Client: The target is a type II toxin-antitoxin system PemK/MazF family toxin from Halobacteria.

Target sequence: MKRDADGEIVAFERGDVVWGVDPFKQDSHGTTESPDGGVAPRPWLVISTEAVPFHPEQYLCLTLTTRTWHEDAIPLAADDWVVGGAPAESSILPWSLSAIKHTFLDTTGELVARLDSVPDDDLPETGYQGQLDAAVTDAATQHIIDYLDASLHA

Starting binder: MSEEQKKKFKRALYIARFLVRVYGYDPEAAKKLEKIVEALEKKDPDEAMKLIKEFLKTIPKSQRDILELFEDL

Predicted structure:
Amino acid sequence: MKRDADGEIVAFERGDVVWGVDPFKQDSHGTTESPDGGVAPRPWLVISTEAVPFHPEQYLCLTLTTRTWHEDAIPLAADDWVVGGAPAESSILPWSLSAIKHTFLDTTGELVARLDSVPDDDLPETGYQGQLDAAVTDAATQHIIDYLDASLHA
Amino acid sequence: MSEEQKKKFKRALYIARFLVRVYGYDPEAAKKLEKIVEALEKKDPDEAMKLIKEFLKTIPKSQRDILELFEDL
């Protein structure tokens, strides 16, 4: 991720994994959860760069999960993380392409401001899970390209 | 504060900052999260961690990936 001179996050970068809620994905999870059917927070892998329009106001992302239900899911090893990691085995879902606004990944508000005023030393960025190596990010990106290429030639 | 309490405080602060950014948009969640913020403002990491654990129990089953991020709680 990139910061300004005041230390504020101004952009996420390709390979960053950031937790966020996309309020436009209001679905029921098929569970016994309440009628609010709330949109769950998800870890988002940024796969776009400055070359994609509206950067850094939005990004193209794939999601991660600890649930590997499909053979096309890309399992992550510990060595795939350049920064941070996951406590459990995670996979990239290469079909989960979404456009995610920056503000859904770096939320603000009164409680955020109060916590940011509590002194700390060298705490990691909140909501930031880490960064994946370029090789696995490229492999996931190639997988979505292959899906789209197959559709184009269908 | 002891070194153990300082580590507990930093961990509680990190978890609280994450929870507020992710869940703070929901008014009901924000009421519960405010109590965690108050404990951290008072430099009480034991109370903050207790309240964090209570909050995590209220997270719907469909958000299991979040719980696994904090599995050592």
């Amino acid at each position: 991720m990139k910061r300004d001179a005041d230390g504020e996050i101004v952009a996420f970068e390709r390979g960053d994994v950031v937790w966020g809620v996309d309020p436009f994905k209001q679905d029921s999870h098929g569970t016994t959860e309440s009628p609010d059917g709330g949109v769950a927070p998800r870890p988002w892998l940024v796969i776009s760069t400055e070359a994609v329009p509206f950067h850094p106001e939005q990004y193209l992302c794939l999601t991660l999960t600890t649930r590997t239900w499909h053979e096309d899911a890309i399992p992550l090893a510990a060595d795939d993380w350049v920064v941070g990691g996951a406590p459990a085995e995670s996979s990239i879902l290469p079909w989960s392409l979404s456009a995610i606004k920056h503000t859904f990944l770096d939320t603000t508000g009164e409680l955020v401001a109060r916590l940011d005023s509590v002194p700390d030393d060298d705490l990691p960025e909140t909501g930031y899970q880490g960064q994946l190596d370029a090789a696995v990010t490229d492999a996931a990106t190639q997988h979505i390209i292959d899906y789209l290429d197959a559709s184009l030639h269908a | 504060m002891s070194e153990e309490q300082k580590k507990k405080f930093k961990r509680a602060l990190y978890i609280a900052r994450f929870l507020v950014r992710v869940y703070g948009y929901d008014p009901e969640a924000a009421k519960k999260l405010e109590k965690i913020v108050e404990a951290l403002e008072k430099k009480d990491p034991d109370e903050a961690m207790k309240l964090i654990k209570e909050f995590l129990k209220t997270i719907p089953k469909s958000q299991r990936d979040i719980l696994e991020l904090f599995e050592d709680l």

Consultant: All structures and outcomes here are computed predictions, untested by experiment.

Client: In the first trial, does binding survive tyrosine in place of the binder's Glu34 and alanine in place of its Pro60?

Consultant: No, predicted binding weakens greatly. Glu34 touches target Leu111 and forms a salt bridge with target Arg114, while Pro60 has no stable contact. The variant cannot be placed reliably, so either mutation could be responsible.

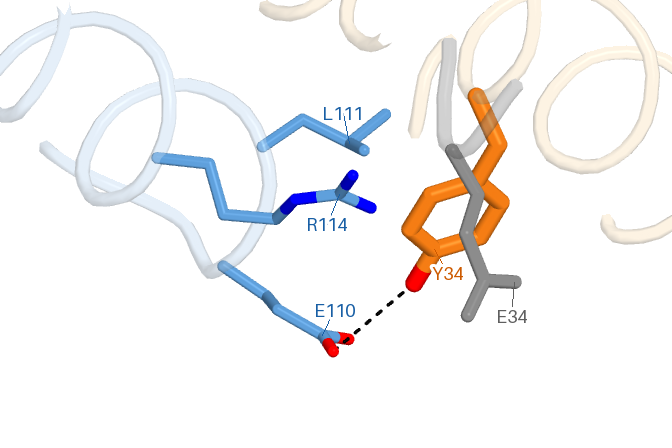
Tyrosine in place of Glu34 near target Leu111 and Arg114, with old side chains gray, new ones orange and target residues blue. Each close-up shows one of several predicted models, with close polar atoms joined by dashes; the discussion ignores those that don't recur across predictions.

Client: Do tryptophan in place of Val20 and leucine in place of Arg64 leave binding intact?

Consultant: No, they severely impair predicted binding, leaving no dependable pose. Val20, on the binder's first helix, nestles against target Leu111, Val112 and Leu115, where tryptophan may be too bulky. Removing Arg64's like-charge encounter with target Arg67 brings no rescue.

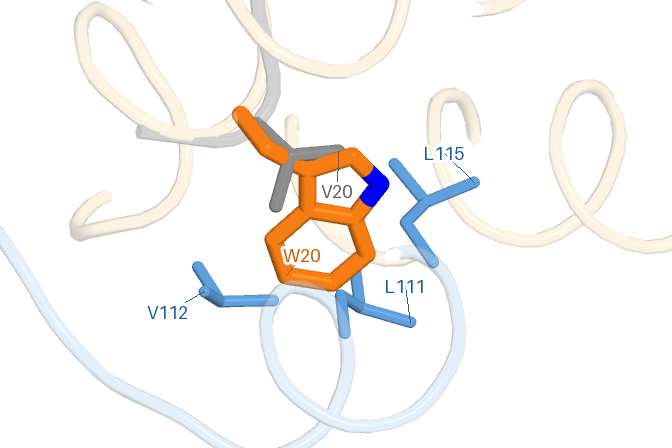
Tryptophan in place of Val20, overlaid on the earlier pose, with target Leu111, Val112 and Leu115.

Client: How would leucine in place of Phe18, phenylalanine in place of Arg21 and glutamine in place of Leu33 change the interaction?

Consultant: They would weaken it sharply, and the predicted pose is uncertain. Phe18 rests on target Trp19, and Leu33 grazes target Leu111. Arg21 pairs with target Asp106 and Asp116, which phenylalanine cannot do.

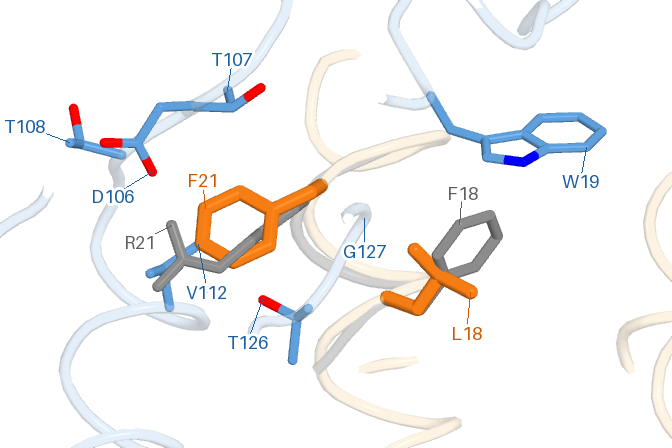
Phenylalanine in place of Arg21 and leucine in place of Phe18, overlaid near target Trp19 and Asp106.

Client: How does a variant with arginine in place of Tyr14 and glycine in place of Val37 compare with the running best?

Consultant: Its predicted affinity falls far short, with no settled pose. Tyr14 lies against target Pro124 and Thr126, and Val37 against target Arg114 and Leu115. Glycine gives up that packing and may loosen the second helix.

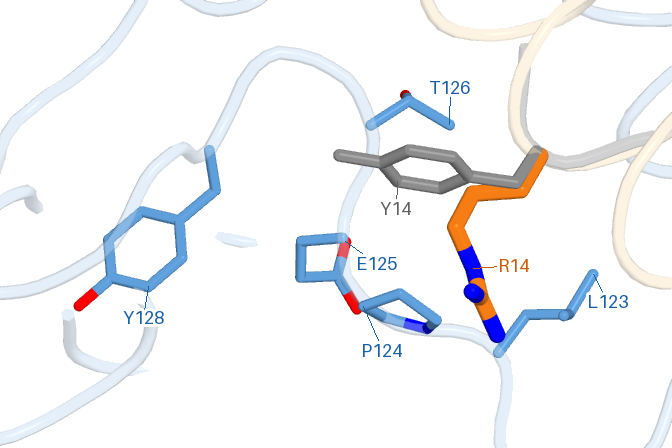
Arginine in place of Tyr14, overlaid near target Pro124 and Thr126.

Client: Which way does binding move with tryptophan in place of Arg17, leucine in place of Phe18 and methionine in place of Glu68?

Consultant: Steeply downward, in a prediction too uncertain to show contacts. Arg17 pairs with target Asp120 and hydrogen-bonds to the backbone of target Leu115 and Val118, while Glu68 bonds to target Thr66. The replacements probably sacrifice these polar links, besides Phe18's ring.

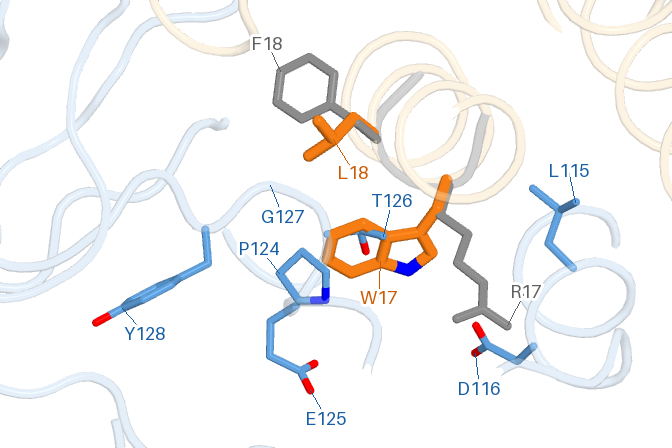
Tryptophan in place of Arg17 and leucine in place of Phe18, overlaid near target Leu115 and Thr126.

Client: Does binding survive tyrosine in place of Leu13, alanine in place of Val20 and phenylalanine in place of Leu69?

Consultant: No, predicted binding weakens, and the pose is unresolved. Leu13 meets target Val118 and Leu123, and Leu69 meets target Pro87. Rings may crowd these spots, while alanine may underfill Val20's.

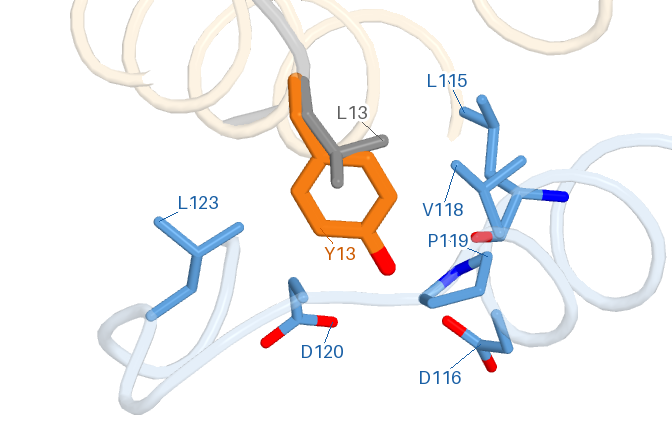
Tyrosine in place of Leu13, overlaid near target Val118 and Leu123.

Client: Do glutamate in place of Lys10, tyrosine in place of Lys61 and glutamine in place of Ser62 leave binding intact?

Consultant: No, they badly impair predicted binding, and no reliable pose emerges. The original residues make little or no contact with the target, so contacts do not explain the loss.

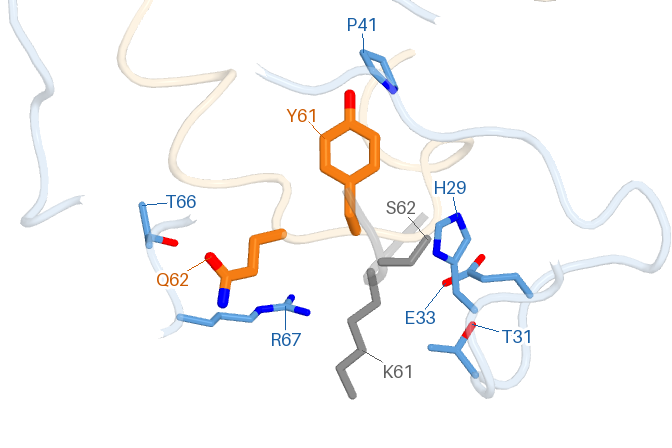
Glutamine in place of Ser62 and tyrosine in place of Lys61, overlaid near target Glu33.

Client: How would phenylalanine in place of Arg17 and isoleucine in place of Leu69 change the interaction?

Consultant: They would weaken it, with the modelled placement in doubt. Phenylalanine cannot reproduce Arg17's salt bridge or side-chain hydrogen bonds, though isoleucine might also fit poorly against target Pro87.

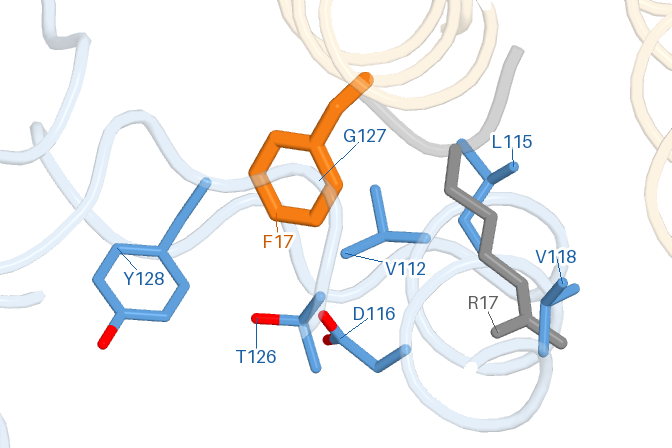
Phenylalanine in place of Arg17 near target Leu115 and Val118.

Client: How does a variant with proline in place of Arg21 and aspartate in place of Glu38 compare?

Consultant: It closely matches the running best in predicted affinity and is not kept. Pro21 loses arginine's salt bridges and hydrogen bonds, merely touching target Thr107 and Thr126. Asp38 gains a salt bridge to target Arg114, and binder Arg17 finds new backbone partners, which may compensate. Arg21's salt bridges therefore seem dispensable.

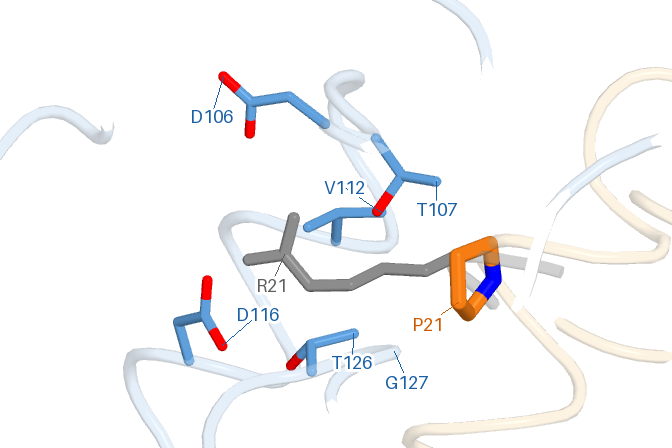
Proline in place of Arg21 near target Asp106, Thr107 and Thr126.

Client: Which way does binding move with leucine in place of Glu34 and glutamine in place of Glu71?

Consultant: Strongly upward in the prediction, making this the running best. Leu34 gives up the salt bridge to target Arg114 but still touches target Leu111, a plausibly better match for a nonpolar side chain. Gln71 loses a faint contact with target Pro87. Binder Tyr14 and Phe18 gain backbone hydrogen bonds to target Thr126. Neither mutation can be credited alone.

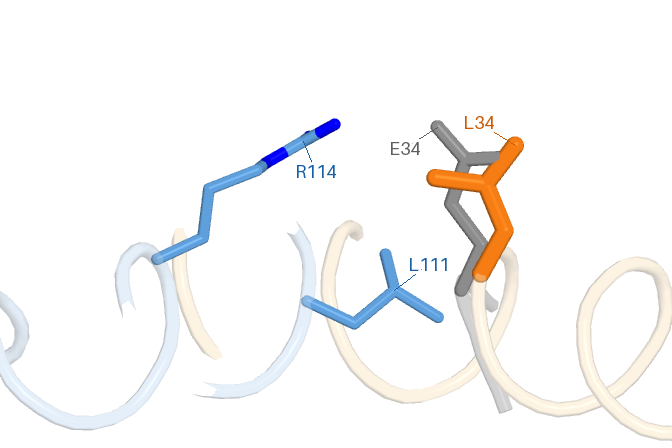
Leucine in place of Glu34 beside target Leu111 and Arg114.

Client: Does binding survive tyrosine in place of Leu13 and arginine in place of Tyr14?

Consultant: No, predicted binding drops heavily, without a trustworthy pose. The original pair covers target Val118, Leu123 and Pro124, a nonpolar surface that may suit neither extra bulk nor charge.

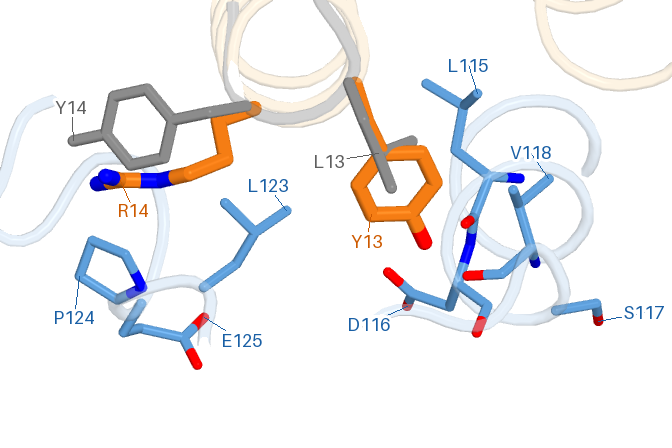
Arginine in place of Tyr14 and tyrosine in place of Leu13, overlaid near target Val118 and Leu123.

Client: Do histidine in place of Arg21 and tyrosine in place of Ile66 leave binding intact?

Consultant: No, they greatly impair predicted binding. His21 bonds to target Trp19 and Thr107 but loses arginine's current salt bridges to target Asp106 and Glu125. Tyr66 touches target Trp19 and Pro41, as isoleucine does. The binder's Tyr14 and Phe18 lose their bonds to target Thr126, suggesting the first helix sits less well.

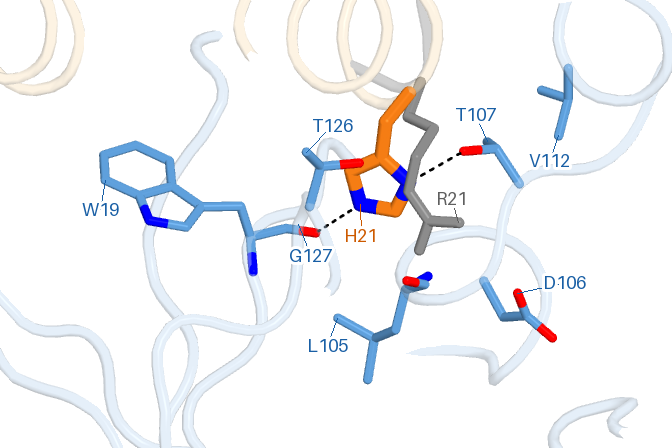
Histidine in place of Arg21 near target Trp19 and Thr107.

Client: How would tyrosine in place of Phe9, phenylalanine in place of Arg21 and lysine in place of Arg64 change the interaction?

Consultant: They would weaken it substantially, leaving the computed pose unclear. Phe9 touches target Val118, and Arg64 adjoins target Arg67. A bulky ring at 21 again accompanies a loss, though it is never tested alone.

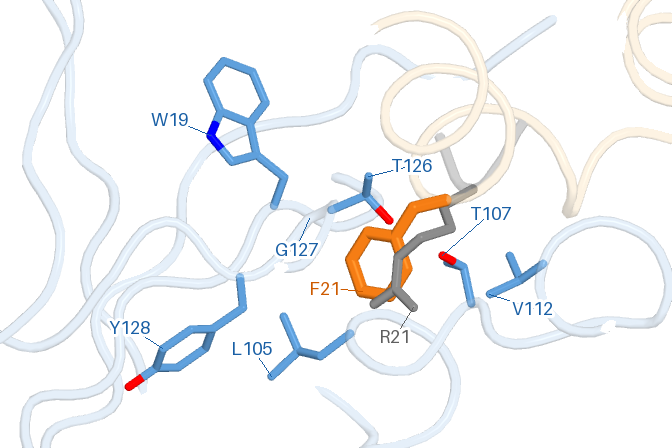
Phenylalanine in place of Arg21 near target Leu105, Thr107 and Thr126.

Client: How does a variant with histidine in place of Tyr25, phenylalanine in place of Leu40 and valine in place of Arg64 compare?

Consultant: It falls well short in predicted affinity, with no convincing placement. Tyr25, in a loop, rests on target Val21 and Pro23 and bonds to target Val39's backbone, which histidine may not reach. Leu40's fit against target Leu115 and Arg64's against target Arg67 may also suffer.

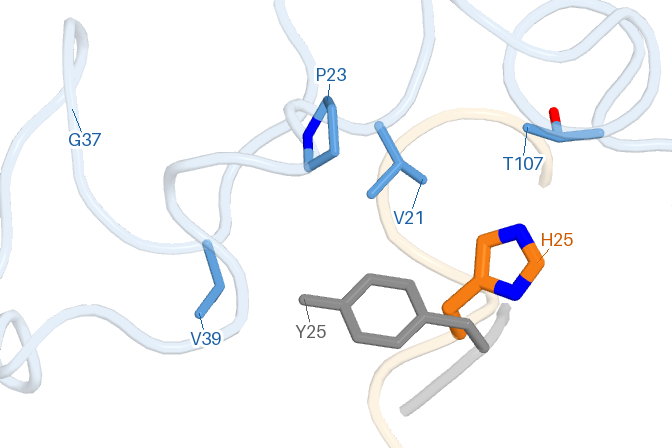
Histidine in place of Tyr25 near target Val21, Pro23 and Val39.

Client: Which way does binding move with leucine in place of Val20, leucine in place of Gln63 and tyrosine in place of Arg64?

Consultant: Far downward, and the predicted pose is unreliable. Leucine cannot make Gln63's side-chain bond to target Gly37's backbone. Variants with larger and smaller residues at 20 both lose, hinting at a snug fit, though other mutations always accompany them.

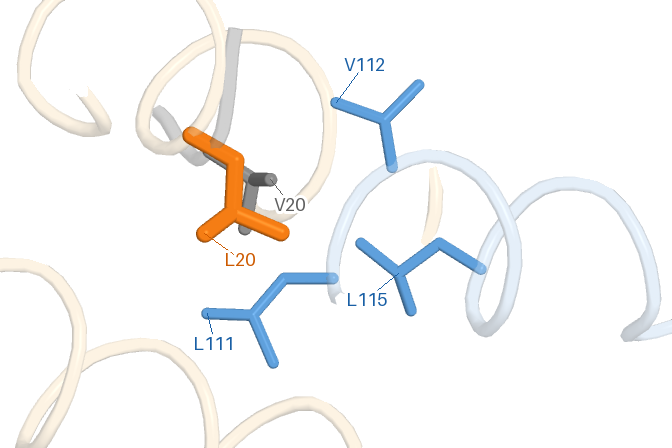
Leucine in place of Val20, overlaid near target Leu111, Val112 and Leu115.

Client: Does binding survive glutamate in place of Tyr14 and glutamate in place of Leu34?

Consultant: No, predicted binding weakens greatly. Glu34 restores the salt bridge to target Arg114, but Glu14 only skims target Leu123, Pro124 and Thr126 and loses the backbone bond. Nonpolar coverage may matter more than that charge pair.

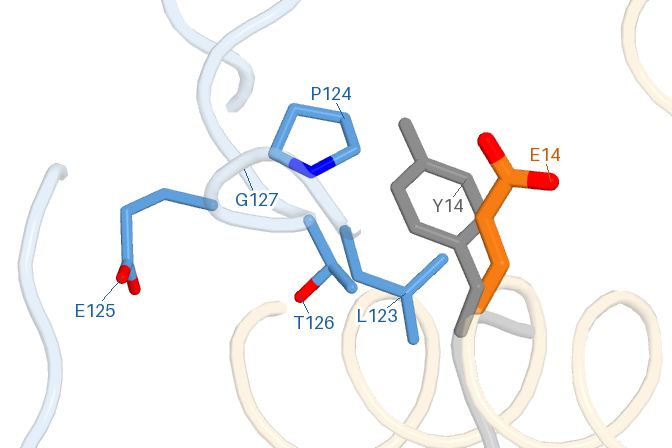
Glutamate in place of Tyr14 near target Leu123, Pro124 and Thr126.

Client: Do lysine in place of Arg21, asparagine in place of Ser62 and lysine in place of Arg64 leave binding intact?

Consultant: Yes, they improve predicted binding, and all three enter the running best. Lys21 drops the salt bridges, keeps the bonds to target Leu105 and Thr107, and adds one to target Thr126's backbone. Asn62 reaches target Ser34's backbone, where serine has no stable contact. Lys64 still faces target Arg67. The new hydrogen bonds may explain the gain.

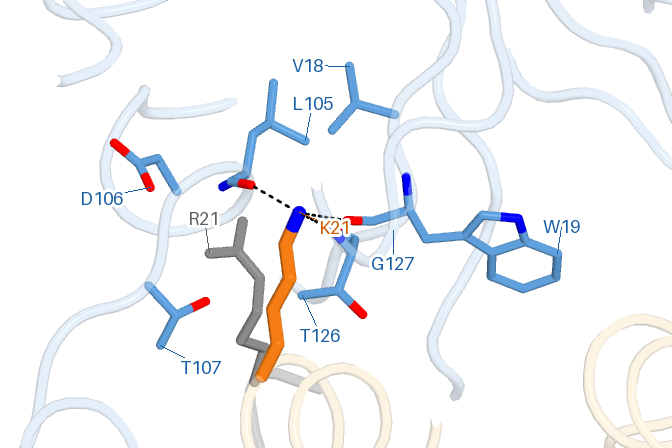
Lysine in place of Arg21 near target Leu105, Thr107 and Thr126.

Client: How would phenylalanine in place of Val22 and phenylalanine in place of Leu40 change the interaction?

Consultant: They are predicted to weaken it greatly. Phe22 extends valine's contacts with target Trp19 and Pro41 to target Gly20, Val21 and Gly127, and Phe40 presses more closely on target Leu115. Yet binder Phe9 loses target Val118 and binder Tyr14 loses target Thr126, so the added bulk may displace the first helix.

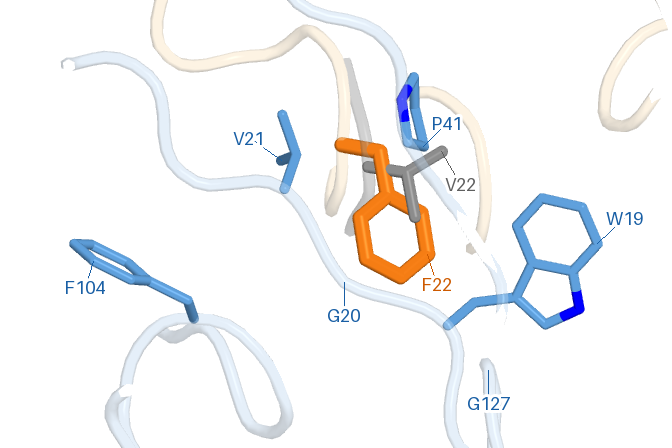
Phenylalanine in place of Val22 near target Trp19 and Pro41.

Client: How does a variant with methionine in place of Lys10, tryptophan in place of Phe18 and arginine in place of Ala30 compare?

Consultant: Its predicted affinity is much lower, and its pose indeterminate. Lys10 and Ala30 only brush the target. Phe18 sits against target Trp19 and Gly127, where tryptophan may not fit.

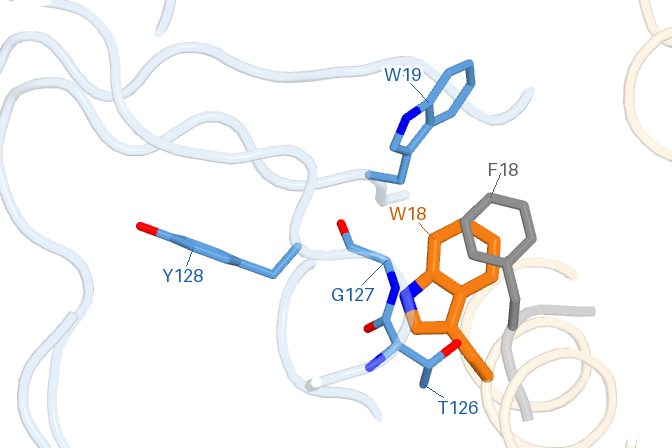
Tryptophan in place of Phe18, overlaid near target Trp19 and Gly127.

Client: Which design is best overall?

Consultant: The one carrying Lys21, Leu34, Asn62, Lys64 and Gln71. It has a confidently modelled interface and far better predicted binding than the start.

Final binder: MSEEQKKKFKRALYIARFLVKVYGYDPEAAKKLLKIVEALEKKDPDEAMKLIKEFLKTIPKNQKDILELFQDL

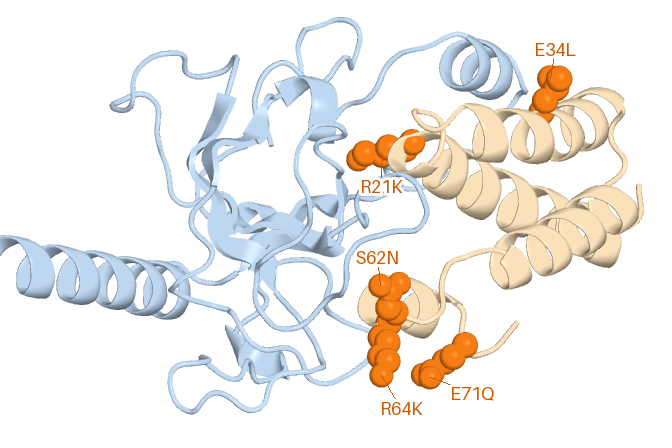
The final complex, with target pale blue, binder pale orange and side chains differing from the start as orange spheres.

Client: What does this target want from a binder?

Consultant: The predictions favor a closely fitted first helix. Binder Phe9, Leu13 and Tyr14 cover the target's nonpolar stretch from Val118 to Pro124, while binder Phe18 and Val22 meet target Trp19. Binder Val20, Leu34 and Val37 supply modest aliphatic side chains around target Leu111 and Leu115. Arginine at 17 pairs with target Asp120, while lysine at 21 and asparagine at 62 bond to target backbone. Binder Ile66 and Leu69 add packing, and binder Asp65 and Glu68 bond to target Thr66.

The predictions disfavor aromatic rings at binder positions 13, 17, 20, 21, 22 and 40, charge at 14, and resizing Phe18 or Val20. Since mutations always come in groups, these preferences are inferences, and extra contacts or salt bridges do not by themselves promise stronger predicted binding.